Side-chain edits in a nanobody designed against a PspA/IM30 family protein

The target is a PspA/IM30 family protein from the FCB group, or possibly one domain of it: MSLWHTIKKELDGSFDAVRKSLSEALDMAEDLTRKGRTKLEVQSAKSDIRSQMTELGGRVHQMVVEEGITDVSGDVEVQSILDRIKLLEQKIEENEEDLRRESALRAEKTAG

The starting binder is a nanobody: DVQLVESGGGLVQPGGSLRLSCAASGRTSSIYYMGWFRQAPGKEREFIGAIDWEKGKPYYALSEKGRFTISRDNSKNTLYLQMNSLRPEDTAVYYCAAGLLFGYLPDSWKYWGQGTLVTVSS

Computed backbone of the complex, before any changes:
Amino acid sequence: MSLWHTIKKELDGSFDAVRKSLSEALDMAEDLTRKGRTKLEVQSAKSDIRSQMTELGGRVHQMVVEEGITDVSGDVEVQSILDRIKLLEQKIEENEEDLRRESALRAEKTAG
Amino acid sequence: DVQLVESGGGLVQPGGSLRLSCAASGRTSSIYYMGWFRQAPGKEREFIGAIDWEKGKPYYALSEKGRFTISRDNSKNTLYLQMNSLRPEDTAVYYCAAGLLFGYLPDSWKYWGQGTLVTVSS
Repeated sequence: MSLWHTIKKELDGSFDAVRKSLSEALDMAEDLTRKGRTKLEVQSAKSDIRSQMTELGGRVHQMVVEEGITDVSGDVEVQSILDRIKLLEQKIEENEEDLRRESALRAEKTAG
Repeated sequence: DVQLVESGGGLVQPGGSLRLSCAASGRTSSIYYMGWFRQAPGKEREFIGAIDWEKGKPYYALSEKGRFTISRDNSKNTLYLQMNSLRPEDTAVYYCAAGLLFGYLPDSWKYWGQGTLVTVSS
């Protein structure tokens, strides 16, 4: 078992624990406003992206350093990680657009 | 608590179609996402896609885009998975999941159904 696999297992457990804590806090605070929930959802997705970027770095390091492979674009694991990041980024963009739309509507009502 | 019950699994020939359903009951006000996973023999659970329950917007794993469609009927608290052009490699137990947060990992989801078996074979 390579050192990276051991480190990855520890990091994955740490990220999973943080994610579970956020989910439990949201469940316990069911009365949060939609805006508050959207902001927490953005934070959770950012945390997941950090986890996936870490995993990507580990896989690329393994390929280049341990396996001598320099073309990483065809690797199935790399593609899977990139797909996860793309969907998380999409969710963040949509949530941030929702927050901007709410702020613009509120500003219009206050100015009127 | 929330209970999830999948239905619609069975035997189908390659190229065929199936529609899976997942009925949610109990304290469904704590559900913001519902999604589908599958688990083929000897493999880990694989994310298929999810839906933002309030907005009705689906999100798909890239590999499943185009053949599978996720939808919901909010009045019946029911999630659907329409599977077309089925292939033998789609053979798996299909699981419904529900939770507060969007995520690809099974550990991100709080509630799970018992699963429904889909077999694609000649």

The site is helical and mixes charged side chains with leucines. The nanobody's CDR1 and CDR2 loops meet charged target residues such as Glu41, Lys91 and Glu94, while CDR3 rests against the target's Leu26 and Leu88. Numbering runs sequentially along each chain, without an antibody scheme, and edited residues always belong to the nanobody. All structures and effects on binding are computed from a model's assessment of the interface, not measured.

Each variant is compared with the reference, the best design so far. The first changes serine 30 to leucine and tyrosine 104 to asparagine. Ser30 grazes target Glu30, while Tyr104 lies against target Arg84 and Leu88. Computed binding goes down. No reliable pose emerges, so the lost ring is only a possible cause.

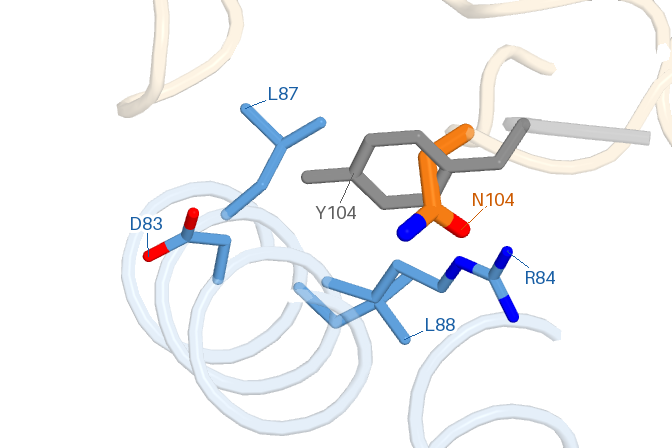
Tyrosine 104 to asparagine near target Arg84 and Leu88, with the old side chain gray, the new one orange and target residues blue. Only one of the repeated predictions is pictured each time, with dashes for its possible hydrogen bonds; some don't hold up in repeat predictions, and the text doesn't count them.

Next, phenylalanine 102 to arginine replaces a CDR3 ring that contacts target Leu88. The variant scores below the reference and cannot be placed with confidence. A charged group probably suits this leucine surface poorly.

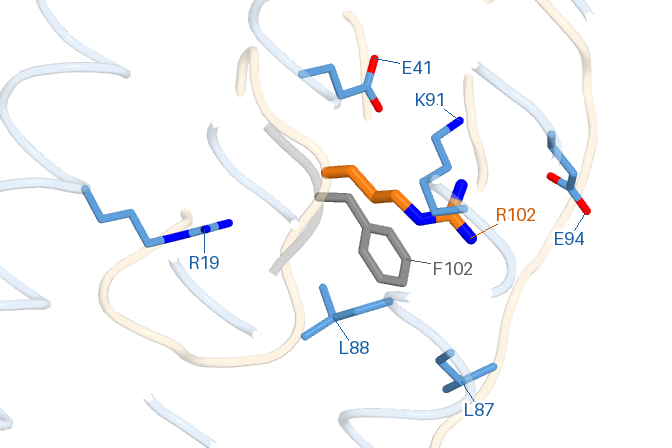
Phenylalanine 102 to arginine, overlaid on the reference pose near target Leu87, Leu88 and Lys91.

In CDR2, lysine 55 to histidine comes with tyrosine 59 to lysine. Lys55 forms a salt bridge with target Asp98 but sits near the like-charged Lys91. Tyr59 leans on target Lys91 and Glu94, hydrogen bonding to the latter. Predicted affinity is lower. The pose is uncertain, and either edit could have removed a useful contact.

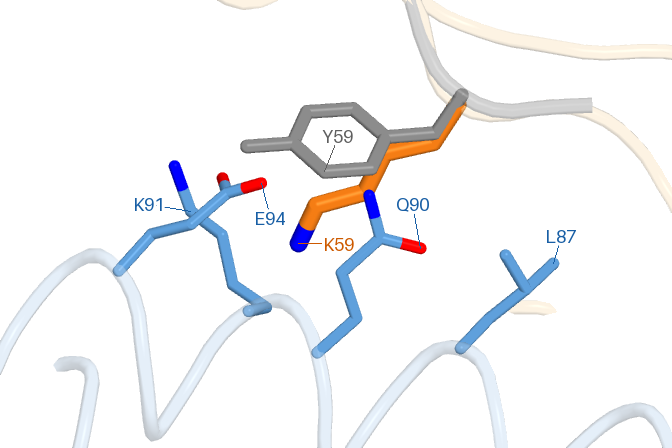
Tyrosine 59 to lysine, overlaid on the reference pose near target Lys91 and Glu94.

Leucine 105 to asparagine and serine 108 to lysine both alter CDR3. Leu105 hardly reaches target Asp16, and Ser108 hydrogen bonds to target Arg19. Computed binding goes up, and both edits enter the reference. Lys108 now hydrogen bonds to target Ser44 and forms a salt bridge with target Asp48, whereas Asn105 only brushes Arg19. The loop's contacts also shift: Leu101 trades target Ser23 for Glu41, and Leu100 leaves target Asp27. The new charge pair is a plausible reason, though neither edit is tested alone.

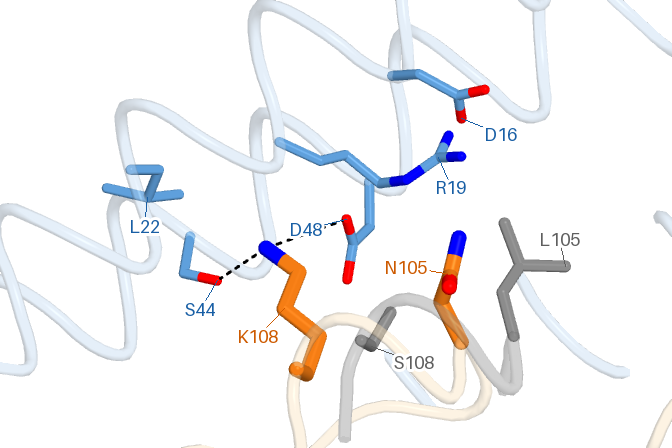
Serine 108 to lysine and leucine 105 to asparagine, with target Arg19, Ser44 and Asp48.

The next variant combines leucine 100 to proline with lysine 108 to serine. Leu100 touches target Leu26, and Lys108 holds target Ser44 and Asp48. The pair underperforms in silico. Pro100 contacts target Leu26, Ala29 and Glu30, but Ser108 merely skims Leu26. The lost salt bridge, proline's backbone constraint or both may be responsible.

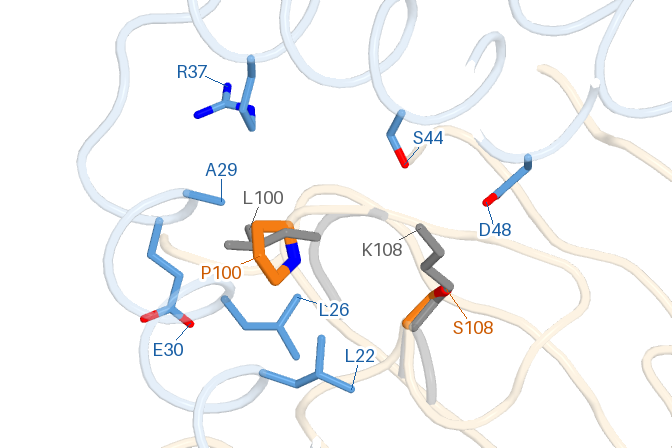
Leucine 100 to proline and lysine 108 to serine, with target Leu26, Ser44 and Asp48.

Tyrosine 59 to methionine is paired with asparagine 105 to aspartate. In this reference, Tyr59 covers target Leu87, Lys91 and Glu94 and keeps its hydrogen bond, while Asn105 has little contact with target Arg19. Predicted affinity is far lower, with no dependable pose. Methionine lacks both ring and hydroxyl, a likely cost, although the added charge at 105 may contribute.

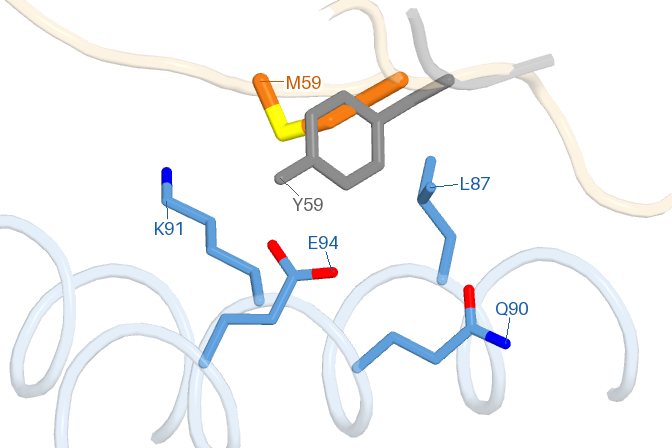
Tyrosine 59 to methionine beside target Leu87, Lys91 and Glu94.

Leucine 101 to phenylalanine and phenylalanine 102 to isoleucine reshape two neighbors. Leu101 contacts target Leu26 and Glu41, and Phe102 now sits against target Leu87 and Lys91. The combination is predicted to be neutral and is not kept. Phe101 reaches target Leu40, Glu41 and Ser44, while Ile102 retains Lys91. These positions may tolerate other hydrophobic shapes, or the effects may cancel.

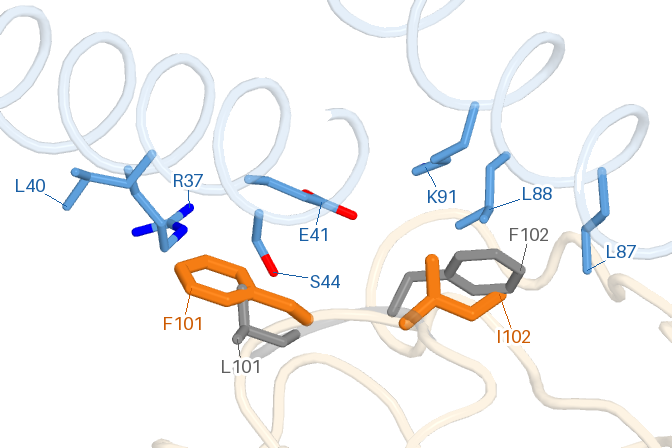
Leucine 101 to phenylalanine and phenylalanine 102 to isoleucine, with target Leu40, Glu41 and Lys91.

Phenylalanine 102 to asparagine, on its own, puts a small amide where the ring meets target Leu87 and Lys91. Computed binding drops sharply. The new contacts are uncertain, but the result suggests that the target's leucine and the hydrocarbon stem of its lysine need a nonpolar partner.

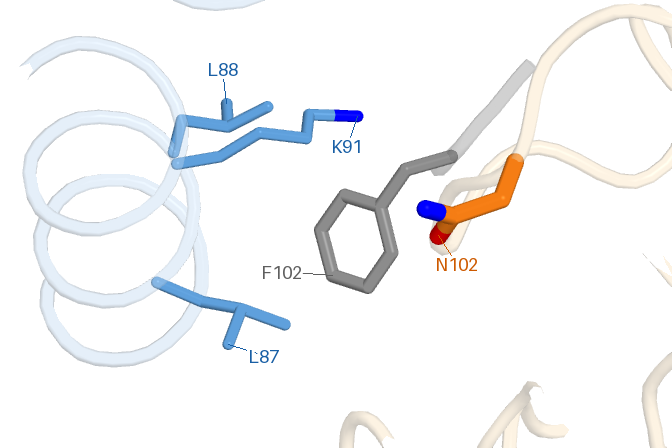
Phenylalanine 102 to asparagine beside target Leu87, Leu88 and Lys91.

Another variant changes leucine 101 to serine and tyrosine 104 to aspartate. Leu101 rests on target Leu26 and Glu41. Tyr104 lies along target Gln52, Arg84 and Leu88, hydrogen bonding to the glutamine. This scores far below the reference and yields no trustworthy pose. Both edits remove nonpolar surface, which may explain the fall.

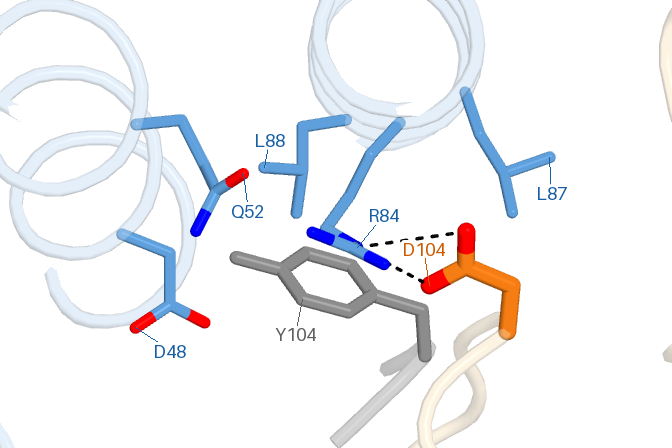
Tyrosine 104 to aspartate among target Asp48, Gln52, Arg84 and Leu88.

Lysine 57 to tyrosine accompanies phenylalanine 102 to methionine. Lys57 forms a salt bridge with target Glu94, and Phe102 contacts target Leu87 and Lys91. The pair is predicted to be strongly deleterious. Without a reliable pose, the missing charge pair and the exchange of a rigid ring for a flexible chain are both possible causes.

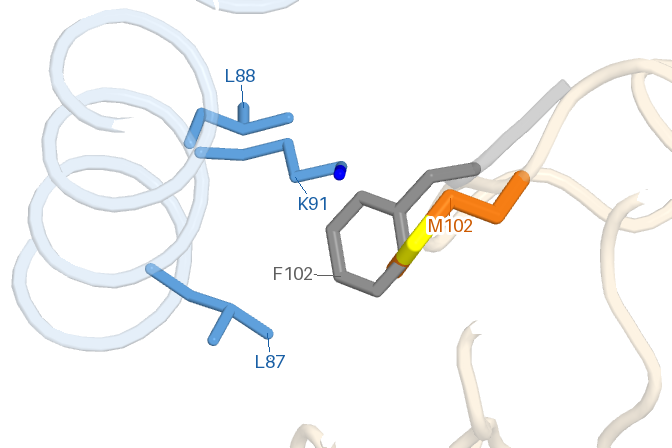
Phenylalanine 102 to methionine, overlaid on the reference pose near target Leu87 and Lys91.

In CDR1, tyrosine 33 to tryptophan enlarges a ring that touches and hydrogen bonds to both target Glu41 and Lys91. Computed binding is essentially unchanged, so the reference stays. Trp33 still lies against both but hydrogen bonds only to Glu41, suggesting that a large aromatic can do without the bond to Lys91.

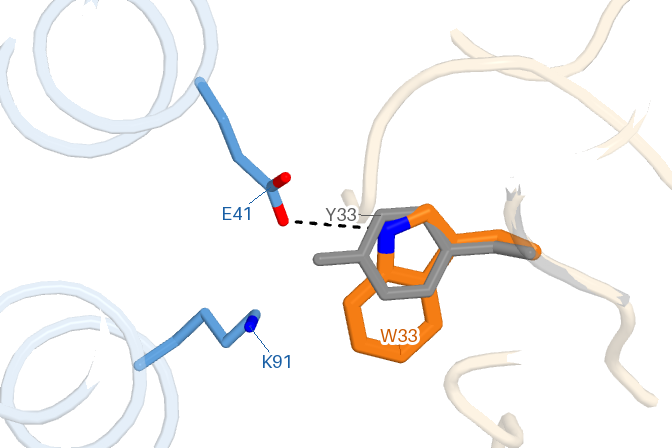
Tyrosine 33 to tryptophan beside target Glu41 and Lys91.

Tyrosine 59 to lysine now comes with leucine 101 to phenylalanine. The tyrosine spans target Leu87, Lys91 and Glu94, and the leucine meets target Leu26 and Glu41. Predicted affinity is much lower, and the pose is unresolved. Phe101 appeared earlier in a neutral pair, so suspicion falls on Lys59, which would replace a ring with a positive charge near target Lys91.

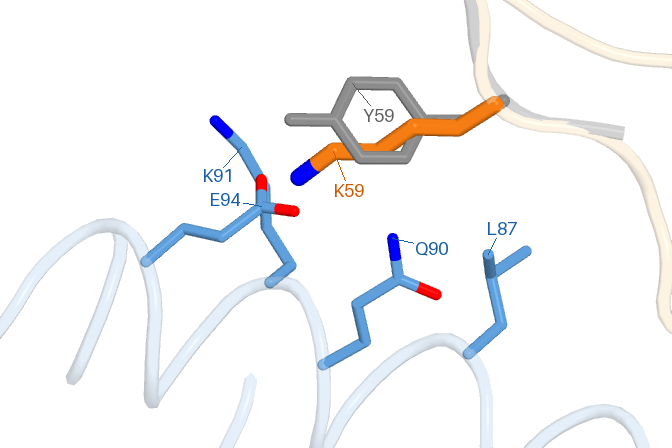
Tyrosine 59 to lysine, overlaid on the reference pose near target Leu87, Lys91 and Glu94.

Tyrosine 33 to asparagine is combined with leucine 101 to arginine. Tyr33 bridges target Glu41 and Lys91, while Leu101 touches target Leu26 and Glu41. The variant scores below the reference. Asn33 keeps only the hydrogen bond to Glu41, and Arg101 contacts Leu26 and hydrogen bonds to target Ser23. Elsewhere, contacts form with target Asp27, Glu30 and Arg34, but the nanobody's Tyr59 and Lys108 lose hydrogen bonds. Reduced packing around Glu41 and Lys91 may outweigh the gains.

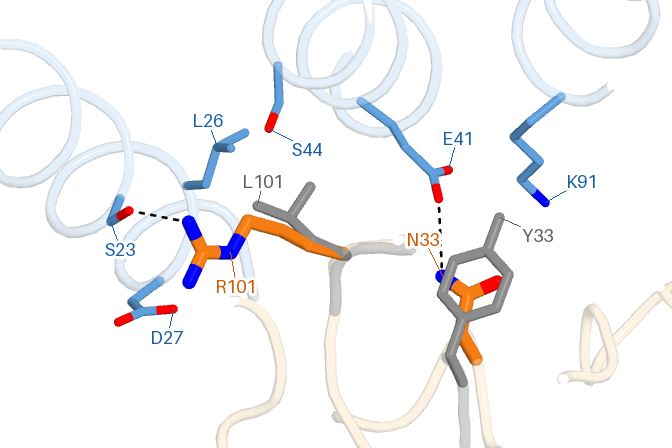
Leucine 101 to arginine and tyrosine 33 to asparagine, with target Ser23, Leu26, Glu41 and Lys91.

Tyrosine 33 to arginine and aspartate 52 to tyrosine alter two partners of target Lys91, which hydrogen bonds to Tyr33 and forms a salt bridge with Asp52. Computed binding falls steeply, leaving no credible pose. Adding a positive charge while removing a negative one plausibly disfavors that lysine.

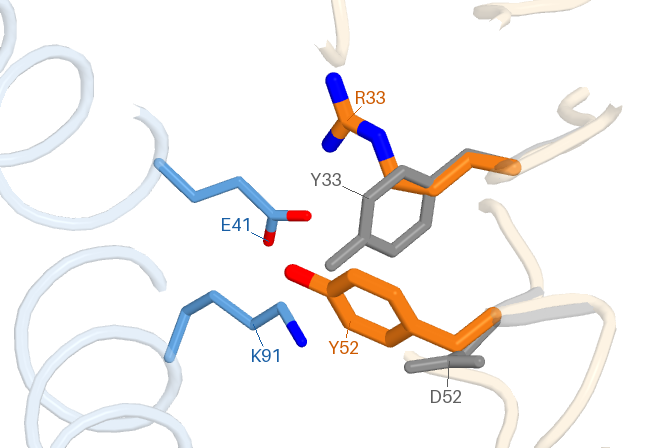
Tyrosine 33 to arginine and aspartate 52 to tyrosine, overlaid on the reference pose near target Glu41 and Lys91.

Tyrosine 104 to leucine replaces the side chain that hydrogen bonds to target Gln52 and rests on target Arg84 and Leu88. The edit is predicted to be beneficial and joins the reference. Leu104 keeps Arg84 and Leu88 but gives up Gln52. The nanobody's Phe102 gains a backbone hydrogen bond to target Glu41, while its Asp52 loses the salt bridge to target Lys91. Leucine may preserve the useful packing while letting the loop settle differently.

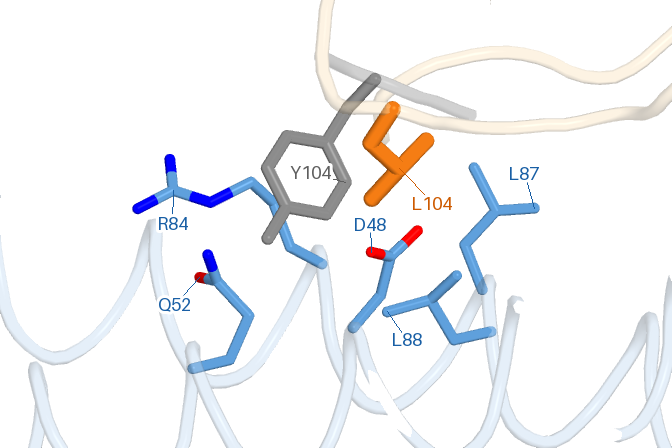
Tyrosine 104 to leucine among target Gln52, Arg84 and Leu88.

Leucine 101 to isoleucine moves the branch point of a side chain now touching target Leu26, Leu40 and Glu41. The variant scores about level with the reference and is not carried forward. Ile101 meets the same residues, so either shape appears to fit.

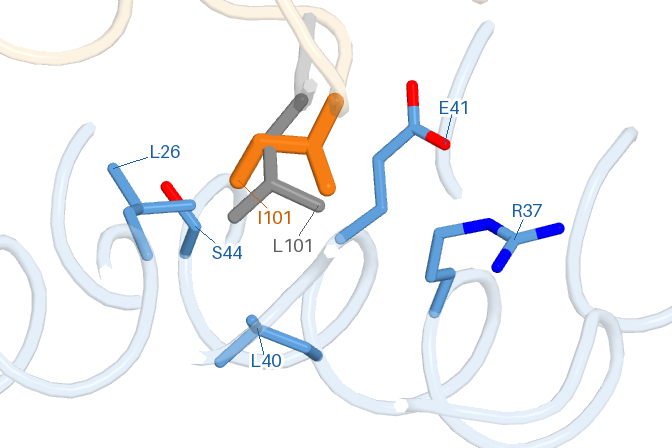
Leucine 101 to isoleucine beside target Leu26, Leu40 and Glu41.

Glycine 103 to threonine comes with leucine 104 to tyrosine. Gly103 scarcely contacts target Asp48, and Leu104 lies against target Arg84 and Leu88. This variant outperforms the reference in silico and replaces it. Thr103 hydrogen bonds to Asp48. Tyr104 keeps leucine's partners, touches Asp48 and regains its bond to target Gln52, while the nanobody's framework Leu62 adds a backbone hydrogen bond to target Asp83. Only Thr103 separates this design from the previous tyrosine-bearing reference, so threonine appears to help, probably by giving Asp48 a hydroxyl partner.

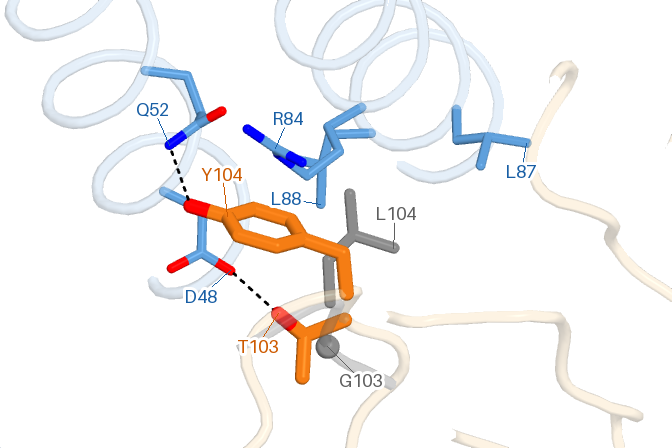
Leucine 104 to tyrosine and glycine 103 to threonine, with target Asp48, Gln52, Arg84 and Leu88.

That last variant is the best overall: DVQLVESGGGLVQPGGSLRLSCAASGRTSSIYYMGWFRQAPGKEREFIGAIDWEKGKPYYALSEKGRFTISRDNSKNTLYLQMNSLRPEDTAVYYCAAGLLFTYNPDKWKYWGQGTLVTVSS

It differs from the start by glycine 103 to threonine, leucine 105 to asparagine and serine 108 to lysine. Its computed binding is far above that of the start, although the modelled interface is only moderately confident.

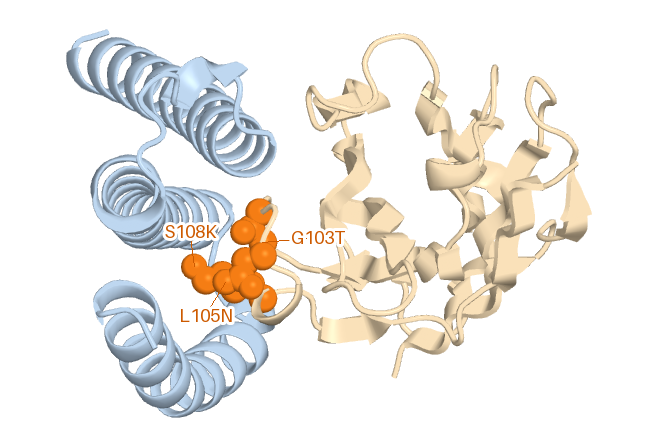
The final complex, with the target pale blue, the nanobody pale orange and side chains that differ from the start as orange spheres.

The predictions favor a binder that combines hydrophobic packing with polar partners for the target's acidic residues. In CDR3, that means nonpolar side chains at 101 and 102, tyrosine or leucine at 104, and threonine at 103 and lysine at 108 facing target Asp48. In the other loops, they favor an aromatic at 33 against target Glu41 and Lys91, and tyrosine at 59 across target Leu87, Lys91 and Glu94. The binder's Lys55 and Lys57 pair with target Asp98 and Glu94 and seem worth keeping, though neither is edited alone. The clearest thing to avoid is a polar or charged residue at 102. Paired edits also argue against small polar replacements at 33, 101 and 104, and against new positive charge beside target Lys91.